# Fitting a nanobody to a menaquinone biosynthesis protein

The surface this nanobody covers brings together a histidine-bearing strand, one face of a helix, and loops that present a proline and a tyrosine. It belongs to a menaquinone biosynthesis protein from Pseudomonadota, and the sequence may represent just one domain. Every structure and binding outcome here comes from computation, and nothing has been measured.

Target sequence: MSVSAFNRRWAAVILEALTRHGVRHVCIAPGSRSTPLTLAAAENPAFIHHTHFDERGLGHLALGLAKASKQPVAVIVTSGTAVANLYPALIEAGLTGEKLILLTADRPPELIDCGANQAIRQAGMFASHPSQTLSLPRPTQDIPARWLVSTIDNALAMLHAGALHINCPFAEPLYGDMNDTGLVWQQRLGDWWQDEKPWLARSASTGKRQNSATGSSGDKNAASL

Starting nanobody: QVQLQESGGGLVQPGGSLRLSCAASGSISSIIIAGWYRQAPGKQREPVAISLDPDSTSYAEPVKGRFTISRDNAQNKVYLQMNSLKPEDTAVYYCWLLVQGQPGKSWGQGTQVTVSS

The predicted pose of the binder on its target:
Amino acid sequence: MSVSAFNRRWAAVILEALTRHGVRHVCIAPGSRSTPLTLAAAENPAFIHHTHFDERGLGHLALGLAKASKQPVAVIVTSGTAVANLYPALIEAGLTGEKLILLTADRPPELIDCGANQAIRQAGMFASHPSQTLSLPRPTQDIPARWLVSTIDNALAMLHAGALHINCPFAEPLYGDMNDTGLVWQQRLGDWWQDEKPWLARSASTGKRQNSATGSSGDKNAASL
Amino acid sequence: QVQLQESGGGLVQPGGSLRLSCAASGSISSIIIAGWYRQAPGKQREPVAISLDPDSTSYAEPVKGRFTISRDNAQNKVYLQMNSLKPEDTAVYYCWLLVQGQPGKSWGQGTQVTVSS
Repeated sequence: MSVSAFNRRWAAVILEALTRHGVRHVCIAPGSRSTPLTLAAAENPAFIHHTHFDERGLGHLALGLAKASKQPVAVIVTSGTAVANLYPALIEAGLTGEKLILLTADRPPELIDCGANQAIRQAGMFASHPSQTLSLPRPTQDIPARWLVSTIDNALAMLHAGALHINCPFAEPLYGDMNDTGLVWQQRLGDWWQDEKPWLARSASTGKRQNSATGSSGDKNAASL
Repeated sequence: QVQLQESGGGLVQPGGSLRLSCAASGSISSIIIAGWYRQAPGKQREPVAISLDPDSTSYAEPVKGRFTISRDNAQNKVYLQMNSLKPEDTAVYYCWLLVQGQPGKSWGQGTQVTVSS
């Protein structure tokens, strides 16, 4: 069982889910804790990658990309004070209406509970300024991949303007081989990997993307897309 | 388009050193991430080292303390200093880059390193 391999499979589901909502530009700040997110973004061919020497500048670059593309833009940052440097751009997104998806890497919950007086509470750092805040659990195969995708889809569906803050804890080791750890866990998403649309795209007519609605007719060739 | 060319491989005795170089050509604004992978005969490609920025590096366990990744962003070059080489380090070494404004990773062609007495 490889922690680093599963961290990357978990992050790959997050980044792929974002592509289904039109995210194409990803702004990446340097940092070790964010390695699983950074590598997941690097491996996904749908993304164009950007960096800046300064995280505050990176946040404003992301705003500019969102204005120009008229699509949500993702920002990946490591843990700690790097997260706080996104605050000015996050506030501006709320005022001007651009959609920013802030993926902030964090220490796992067991390290946050160490009681160090320097511990950063990243999940609530931005208070009421994000349009939404989502605190993910640490990556685990005990949580279905469908829960993760659905959670991202719902947050994106509710995001009409401004920032979505997604706090992403990762345990060490953060770097290592991509082996087959978590491959079955990912494969339970089935045709979602080939479909290129959000899982919830078919639910607007009270018909669901469940077996009763798509299983009998959709297993052959779904007509809705 | 970005093209990568590795160099500096060769035959070396155990305990020896080599320095691999990876030169990027084309219109390159900046390197975001650089890394090295290796593939020994009959084995899967495995990570060696990653540079998230000039001061933030990580290494695979078999090479920690012996290998050092570095980069020269002004010249668009990435290096792998390999010290205390062992026969199990014998492999083709590949560099890869994630570059500003480009989709996906760019890969090199590989350079052979052979550690043999």

Numbering runs sequentially along each chain and follows no antibody scheme. In the starting model, the binder's CDR3 loop lies along the target strand at His49, His50 and Thr51 and reaches the helix at Leu39, Ala42 and Glu43. CDR1 also touches both strand and helix, while CDR2 and the framework cover loop residues including target Pro30 and Tyr175. Each variant is built on the current lead, initially this design.

## CDR3 and the histidine strand

Q100N shortens binder Gln100, which packs against target His50 and hydrogen bonds to it and to the Thr51 backbone. Would it be expected to raise or lower binding?

Result: Neither; binding is likely unchanged, and the starting design stays. Asn100 gives up His50 but keeps the backbone bond and rests against Thr51, suggesting that the His50 contact is dispensable.

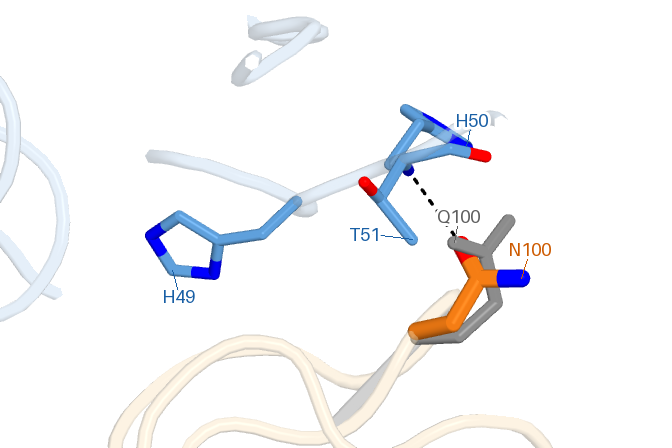
Q100N beside target His49, His50 and Thr51, with the old side chain gray, the new one orange and target residues blue. The close-ups each come from a single predicted structure, whose polar contacts are dashed; some don't hold up in repeat predictions, and the text doesn't count them.

L52A+G101E+G104F changes the binder's CDR2 and CDR3 together. Gly101 shares a backbone hydrogen bond with target His49, while Leu52 only grazes target Pro30, Gly31, Ser32 and Thr35, and Gly104 brushes Ala42, Phe47 and His49. Is predicted affinity enhanced?

Result: No, it is diminished, and the variant is dropped. The nanobody docks differently, with Glu101 pairing with the target backbone at Thr51, and the backbones of Phe104 and Ala52 bonding to target His49 and Tyr175, respectively. Replacing flexible glycines may reshape CDR3, but no single substitution can be blamed.

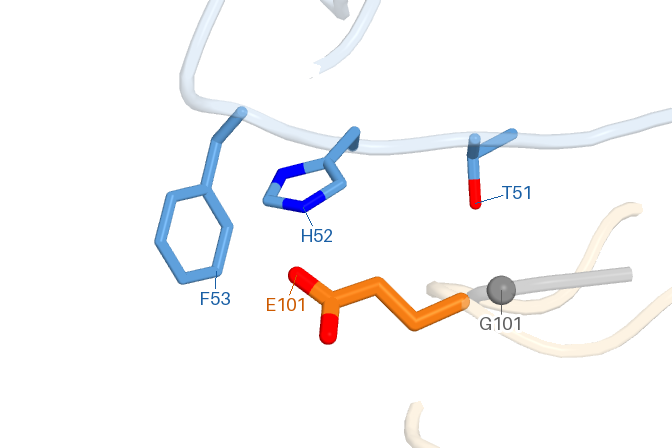
G101E near target Thr51, His52 and Phe53, with the old binder laid onto the new pose.

G101S adds a small side chain to binder Gly101, the backbone partner of target His49. Should it be avoided?

Result: Not necessarily; it is predicted to be neutral, and the current lead stands. Ser101 keeps the backbone pairing, although binder Gln100 loses its hydrogen bond to target His50. The pairing evidently does not require glycine.

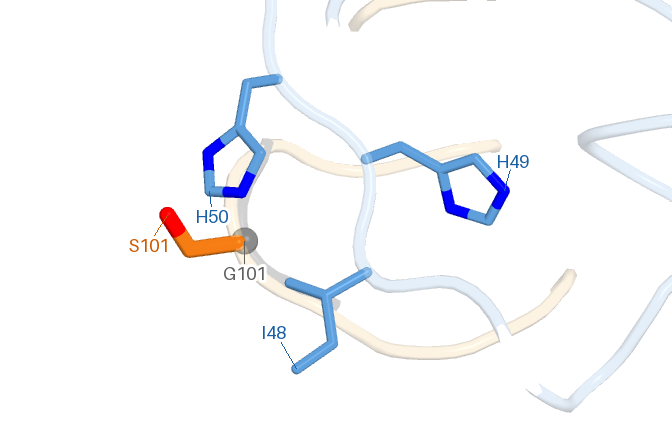
G101S alongside target Ile48, His49 and His50.

Q100D puts a short, acidic side chain where binder Gln100 meets target His50 and Thr51. How does it alter the modelled interaction?

Result: It leaves the predicted strength about the same and is not kept. Like asparagine, Asp100 sits against Thr51 and bonds to its backbone, while binder Ile32 gains a contact with target Ile28. A negative charge appears acceptable here.

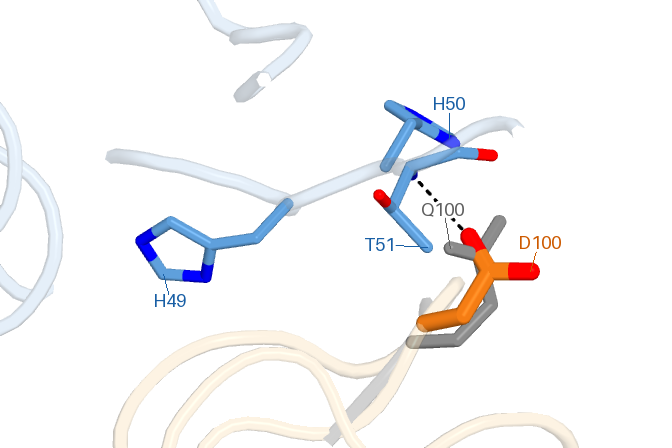
Q100D with target His49, His50 and Thr51.

Q100E also introduces a negative charge, while preserving the length with which binder Gln100 reaches target His50 and Thr51. Is predicted binding stronger or weaker?

Result: Neither; it is about equal, so the current lead keeps glutamine. Glu100 reproduces the original contacts, probably because it has a similar shape and can also accept hydrogen bonds.

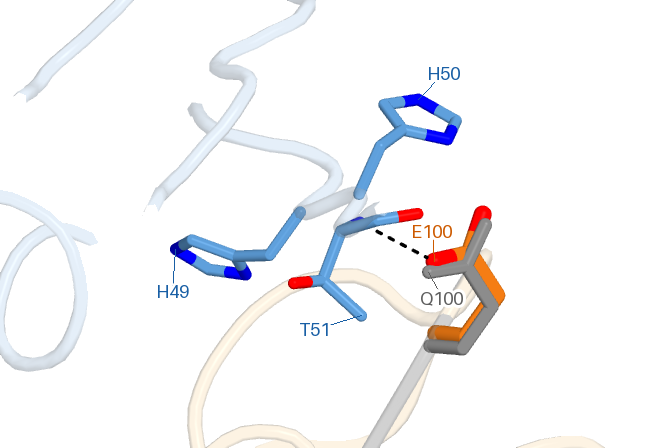
Q100E next to target His49, His50 and Thr51.

## The proline loop and the helix face

I32P+L52I+L98I alters every CDR. Binder Ile32 lies against target His49, His50 and Thr51, Leu52 skims the target's Pro30 loop, and Leu98 contacts target Ala42 and His49. What does the combination do to the interaction?

Result: It is predicted to loosen it greatly and is discarded. No reliable pose emerges, so there are no new contacts to read. Proline may distort CDR1, or isoleucine's branch near the backbone may fit poorly at 98, but the effects cannot be separated.

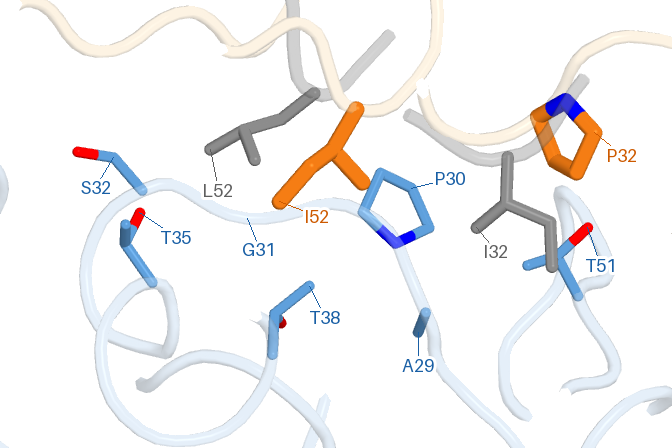
L52I and I32P with target residues including Pro30, Gly31, Ser32, Thr35 and Thr51.

S56I replaces binder Ser56, which makes only glancing contact with target Gly31 and Ser32. Would it be expected to raise or lower binding?

Result: Raise it, most likely, and this variant becomes the current lead. Ile56 settles against target Pro30 and Gly31, and the backbone of binder Ala49 gains a hydrogen bond to target Tyr175. A proline ring beside a glycine offers an accessible, largely nonpolar surface, which isoleucine probably covers better than a small, polar serine.

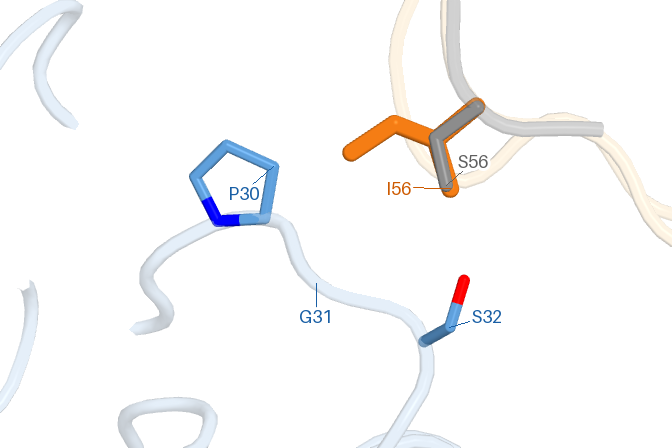
S56I beside target Pro30, Gly31 and Ser32.

Y59N+L98K+K105E changes binder Tyr59, lightly touching target Tyr175, and Leu98, seated against target Ala42 and His49. It also reverses the charge of binder Lys105, which lies over target Ala42 and forms a salt bridge with Glu43. Does computed affinity improve?

Result: No, it is sharply diminished, and the current lead stays. The nanobody cannot be placed with confidence. Burying a charge at 98 and setting glutamate opposite Glu43 are both plausible costs, though neither is tested alone.

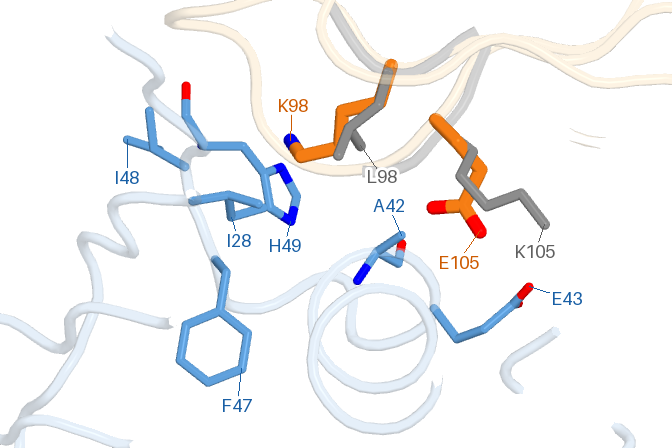
K105E and L98K near target Ala42, Glu43 and His49, with the variant laid onto the earlier design's pose.

K105I swaps binder Lys105, with its contact to target Ala42 and salt bridge to Glu43, for a branched hydrocarbon. Should it be avoided?

Result: No, it boosts predicted binding and joins S56I in the current lead. Ile105 still lies against Ala42 and Glu43 and now reaches target Leu225. The salt bridge disappears, as do binder Ile50's contact with target Leu39 and binder Gln100's hydrogen bond to target His50. Added nonpolar packing seems to outweigh those losses, perhaps because surface salt bridges compete with water and often contribute little.

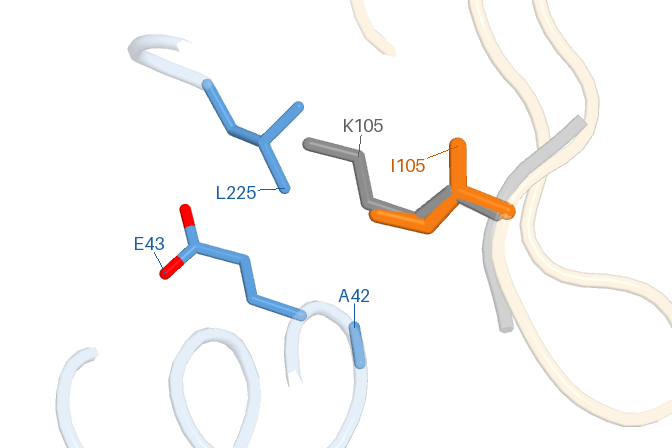
K105I with target Ala42, Glu43 and Leu225.

## Around the tyrosine loop

S58Q+Q100E+I105L spans the interface. Binder Ser58 rests on target Tyr175, Gln100 meets target His50 and the Thr51 backbone, and Ile105 covers target Ala42, Glu43 and Leu225. Is modelled binding stronger or weaker?

Result: Neither; it is about equal, and the variant is set aside. Gln58 keeps Tyr175 and adds a hydrogen bond to target Thr35, but Glu100 loses the Thr51 bond and Leu105 no longer reaches Glu43. These changes may cancel, or each may matter little.

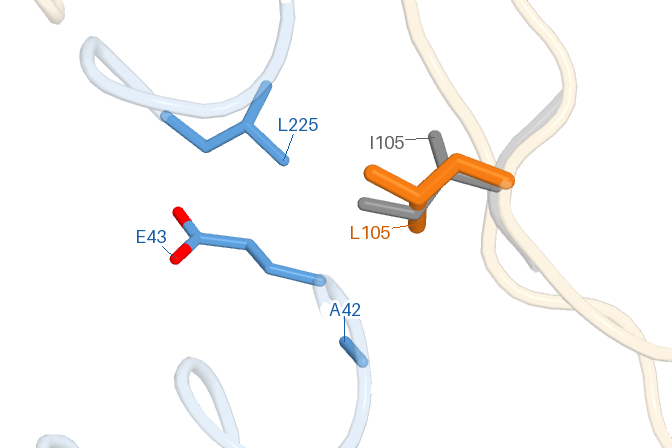
I105L beside target Ala42, Glu43 and Leu225.

S58H places an imidazole ring where binder Ser58 touches target Tyr175. What does that do to the predicted interaction?

Result: Nothing notable; it holds, and serine stays. His58 hydrogen bonds to target Ser32 and Thr35 and packs against Thr35 and Tyr175, while binder Ile50 regains target Leu39. The extra contacts bring no clear benefit, possibly because the new hydrogen bonds merely replace bonds to water.

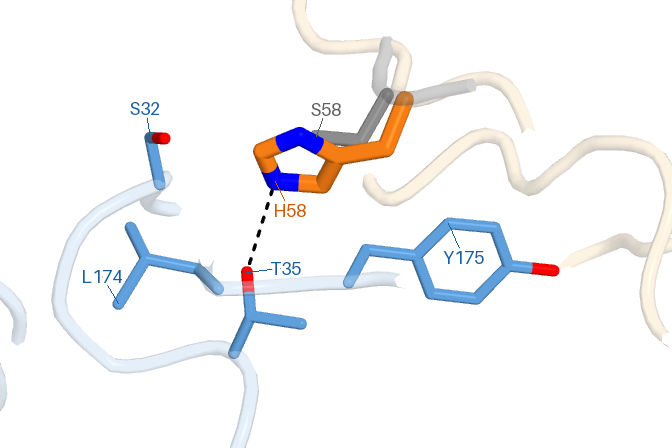
S58H among target Ser32, Thr35, Leu174 and Tyr175.

## The CDR3 loop and its neighbors

Q102G removes the side chain of binder Gln102, which in the current lead only brushes target Phe47, Ile48 and His49. Would binding be expected to rise or fall?

Result: Fall, most likely by a wide margin, so the substitution is dropped. The pose shifts and the Gly102 backbone bonds to target Thr51. Binder Ile105 loses target Glu43, while binder Ile50 picks up target Leu39. Glycine may make the loop too flexible, which would explain why a residue with so little contact matters.

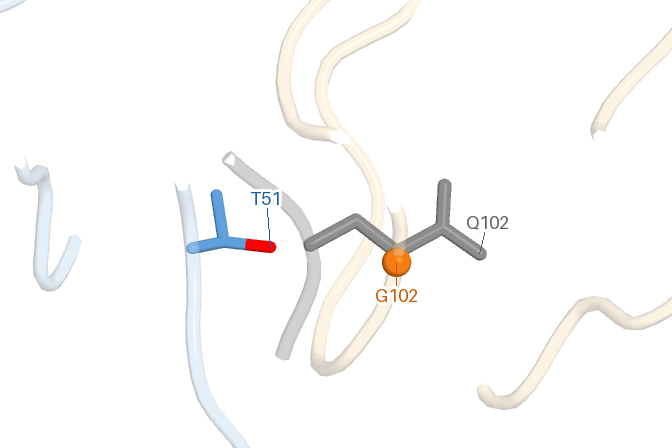
Q102G near target Thr51, with the old binder laid onto the new pose.

V99L+Q100E+Q102R changes the stretch facing the target strand. Binder Val99 and Gln102 scarcely touch target His49, while Gln100 lies against His50 and bonds to the Thr51 backbone. Does the variant show enhanced predicted affinity?

Result: Yes, enhanced, and all three substitutions enter the current lead. Glu100 restores the His50 hydrogen bond, the Arg102 backbone bonds to His49, and Leu99 remains at the fringe. Binder Glu46 also no longer sits close to the like charge of target Asp177. The loop may be better seated, but the credit belongs to the group, especially as Q100E alone is neutral in the starting design.

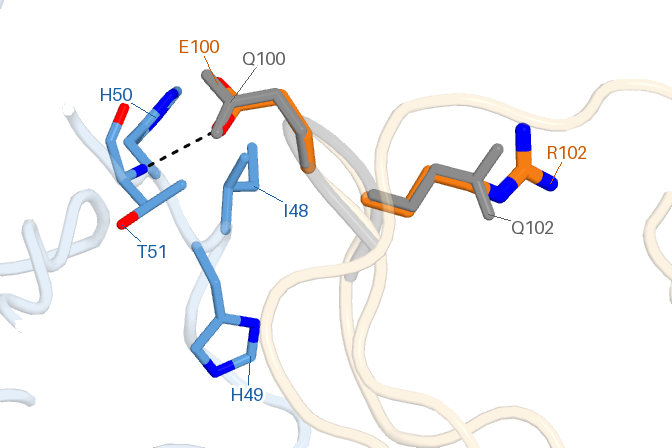
Q100E and Q102R along target Ile48, His49, His50 and Thr51.

L99P puts proline in place of binder Leu99, which only grazes target His49. Should it be avoided?

Result: Yes, predicted binding drops, and leucine stays. Pro99 touches the target just as lightly, but binder Glu100 and Arg102 lose their hydrogen bonds to target His50 and His49. Proline's restricted backbone probably pulls these neighbors out of alignment.

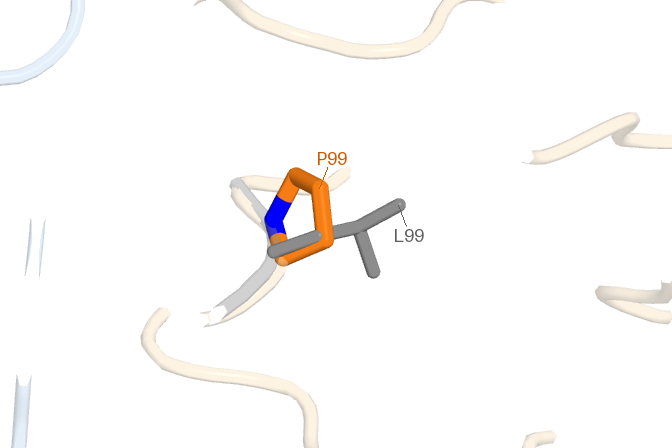
L99P, with no target residue close enough to be drawn.

L98A trims binder Leu98, which contacts target Ala42 and His49, to a methyl side chain. How does this alter the interaction?

Result: The predicted interaction is greatly diminished, and the variant is discarded. No dependable pose remains. Because this substitution stands alone, it points to Leu98 as an anchor, likely filling space between helix and strand that alanine leaves empty.

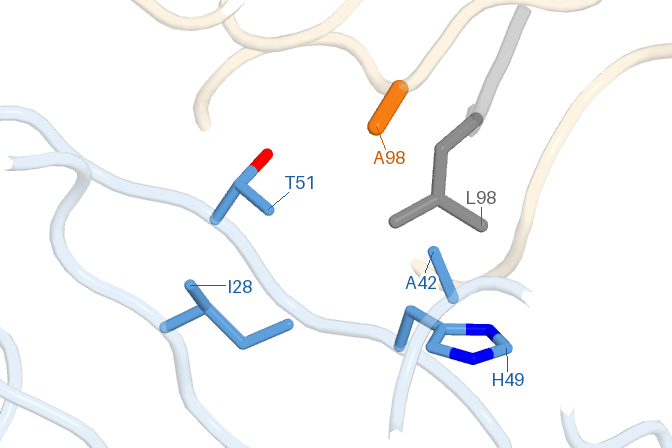
L98A with target Ile28, Ala42, His49 and Thr51.

S58L+L99D+R102I replaces binder Ser58 on target Tyr175, Leu99 at the edge of target His49, and Arg102, whose backbone bonds to that histidine. How does the modelled interaction change?

Result: It is far weaker in the prediction, so the current lead stands. In a shifted pose, Leu58 contacts target Ser32, Thr35 and Tyr175, Asp99 skims Thr51, and Ile102 finds no steady partner. Binder Ile32 leaves target His49 and His50, binder Ile33 leaves target Thr38, and both meet Pro30. Binder Tyr37 gains a hydrogen bond to target Glu43. A disturbed fit along the strand is a likely cause, though no substitution is isolated.

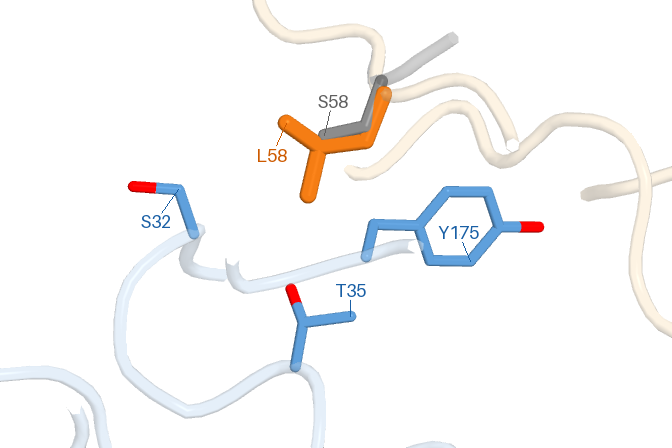
S58L beside target Ser32, Thr35 and Tyr175.

## The whole interface

The best design carries S56I+V99L+Q100E+Q102R+K105I. It is predicted to bind far better than the starting nanobody, with a confidently modelled interface.

Final sequence: QVQLQESGGGLVQPGGSLRLSCAASGSISSIIIAGWYRQAPGKQREPVAISLDPDITSYAEPVKGRFTISRDNAQNKVYLQMNSLKPEDTAVYYCWLLLEGRPGISWGQGTQVTVSS

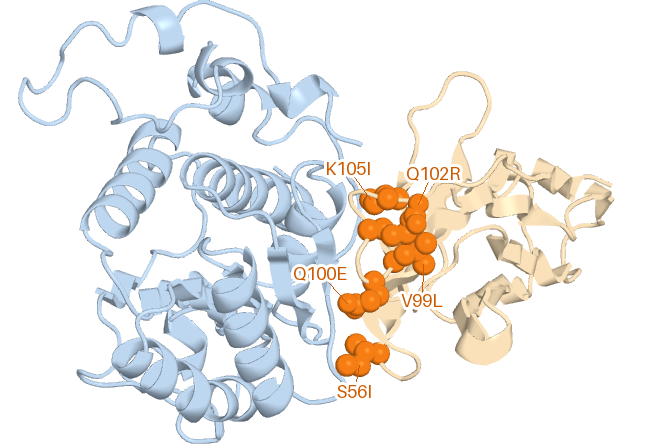
The final complex, with the target pale blue, the binder pale orange and side chains that differ from the start as orange spheres.

The predictions favor nonpolar packing around a hydrogen-bonded strand. Binder Leu98 bridges target Ala42 and His49, isoleucine at 56 covers the Pro30 loop, and an aliphatic residue at 105 spans the helix and Leu225. Binder Ile32, Ile33 and Trp96 add packing on the strand and helix, and binder Pro47 and Ile50 meet target Tyr175, although none of these is tested alone.

Along target His49 to Thr51, the models favor backbone hydrogen bonds from binder positions 101 and 102, with glycine or serine at 101 and an amide or acid at 100. Leu99, Glu100 and Arg102 are the best combination tried. Serine suffices at 58, where extra hydrogen bonds bring no predicted gain. The predictions argue against shrinking Leu98, placing proline at 99 or putting glycine at 102. Proline at 32, a charge at 98 and acids at 99, 101 or 105 also look risky, though that evidence comes only from combined substitutions.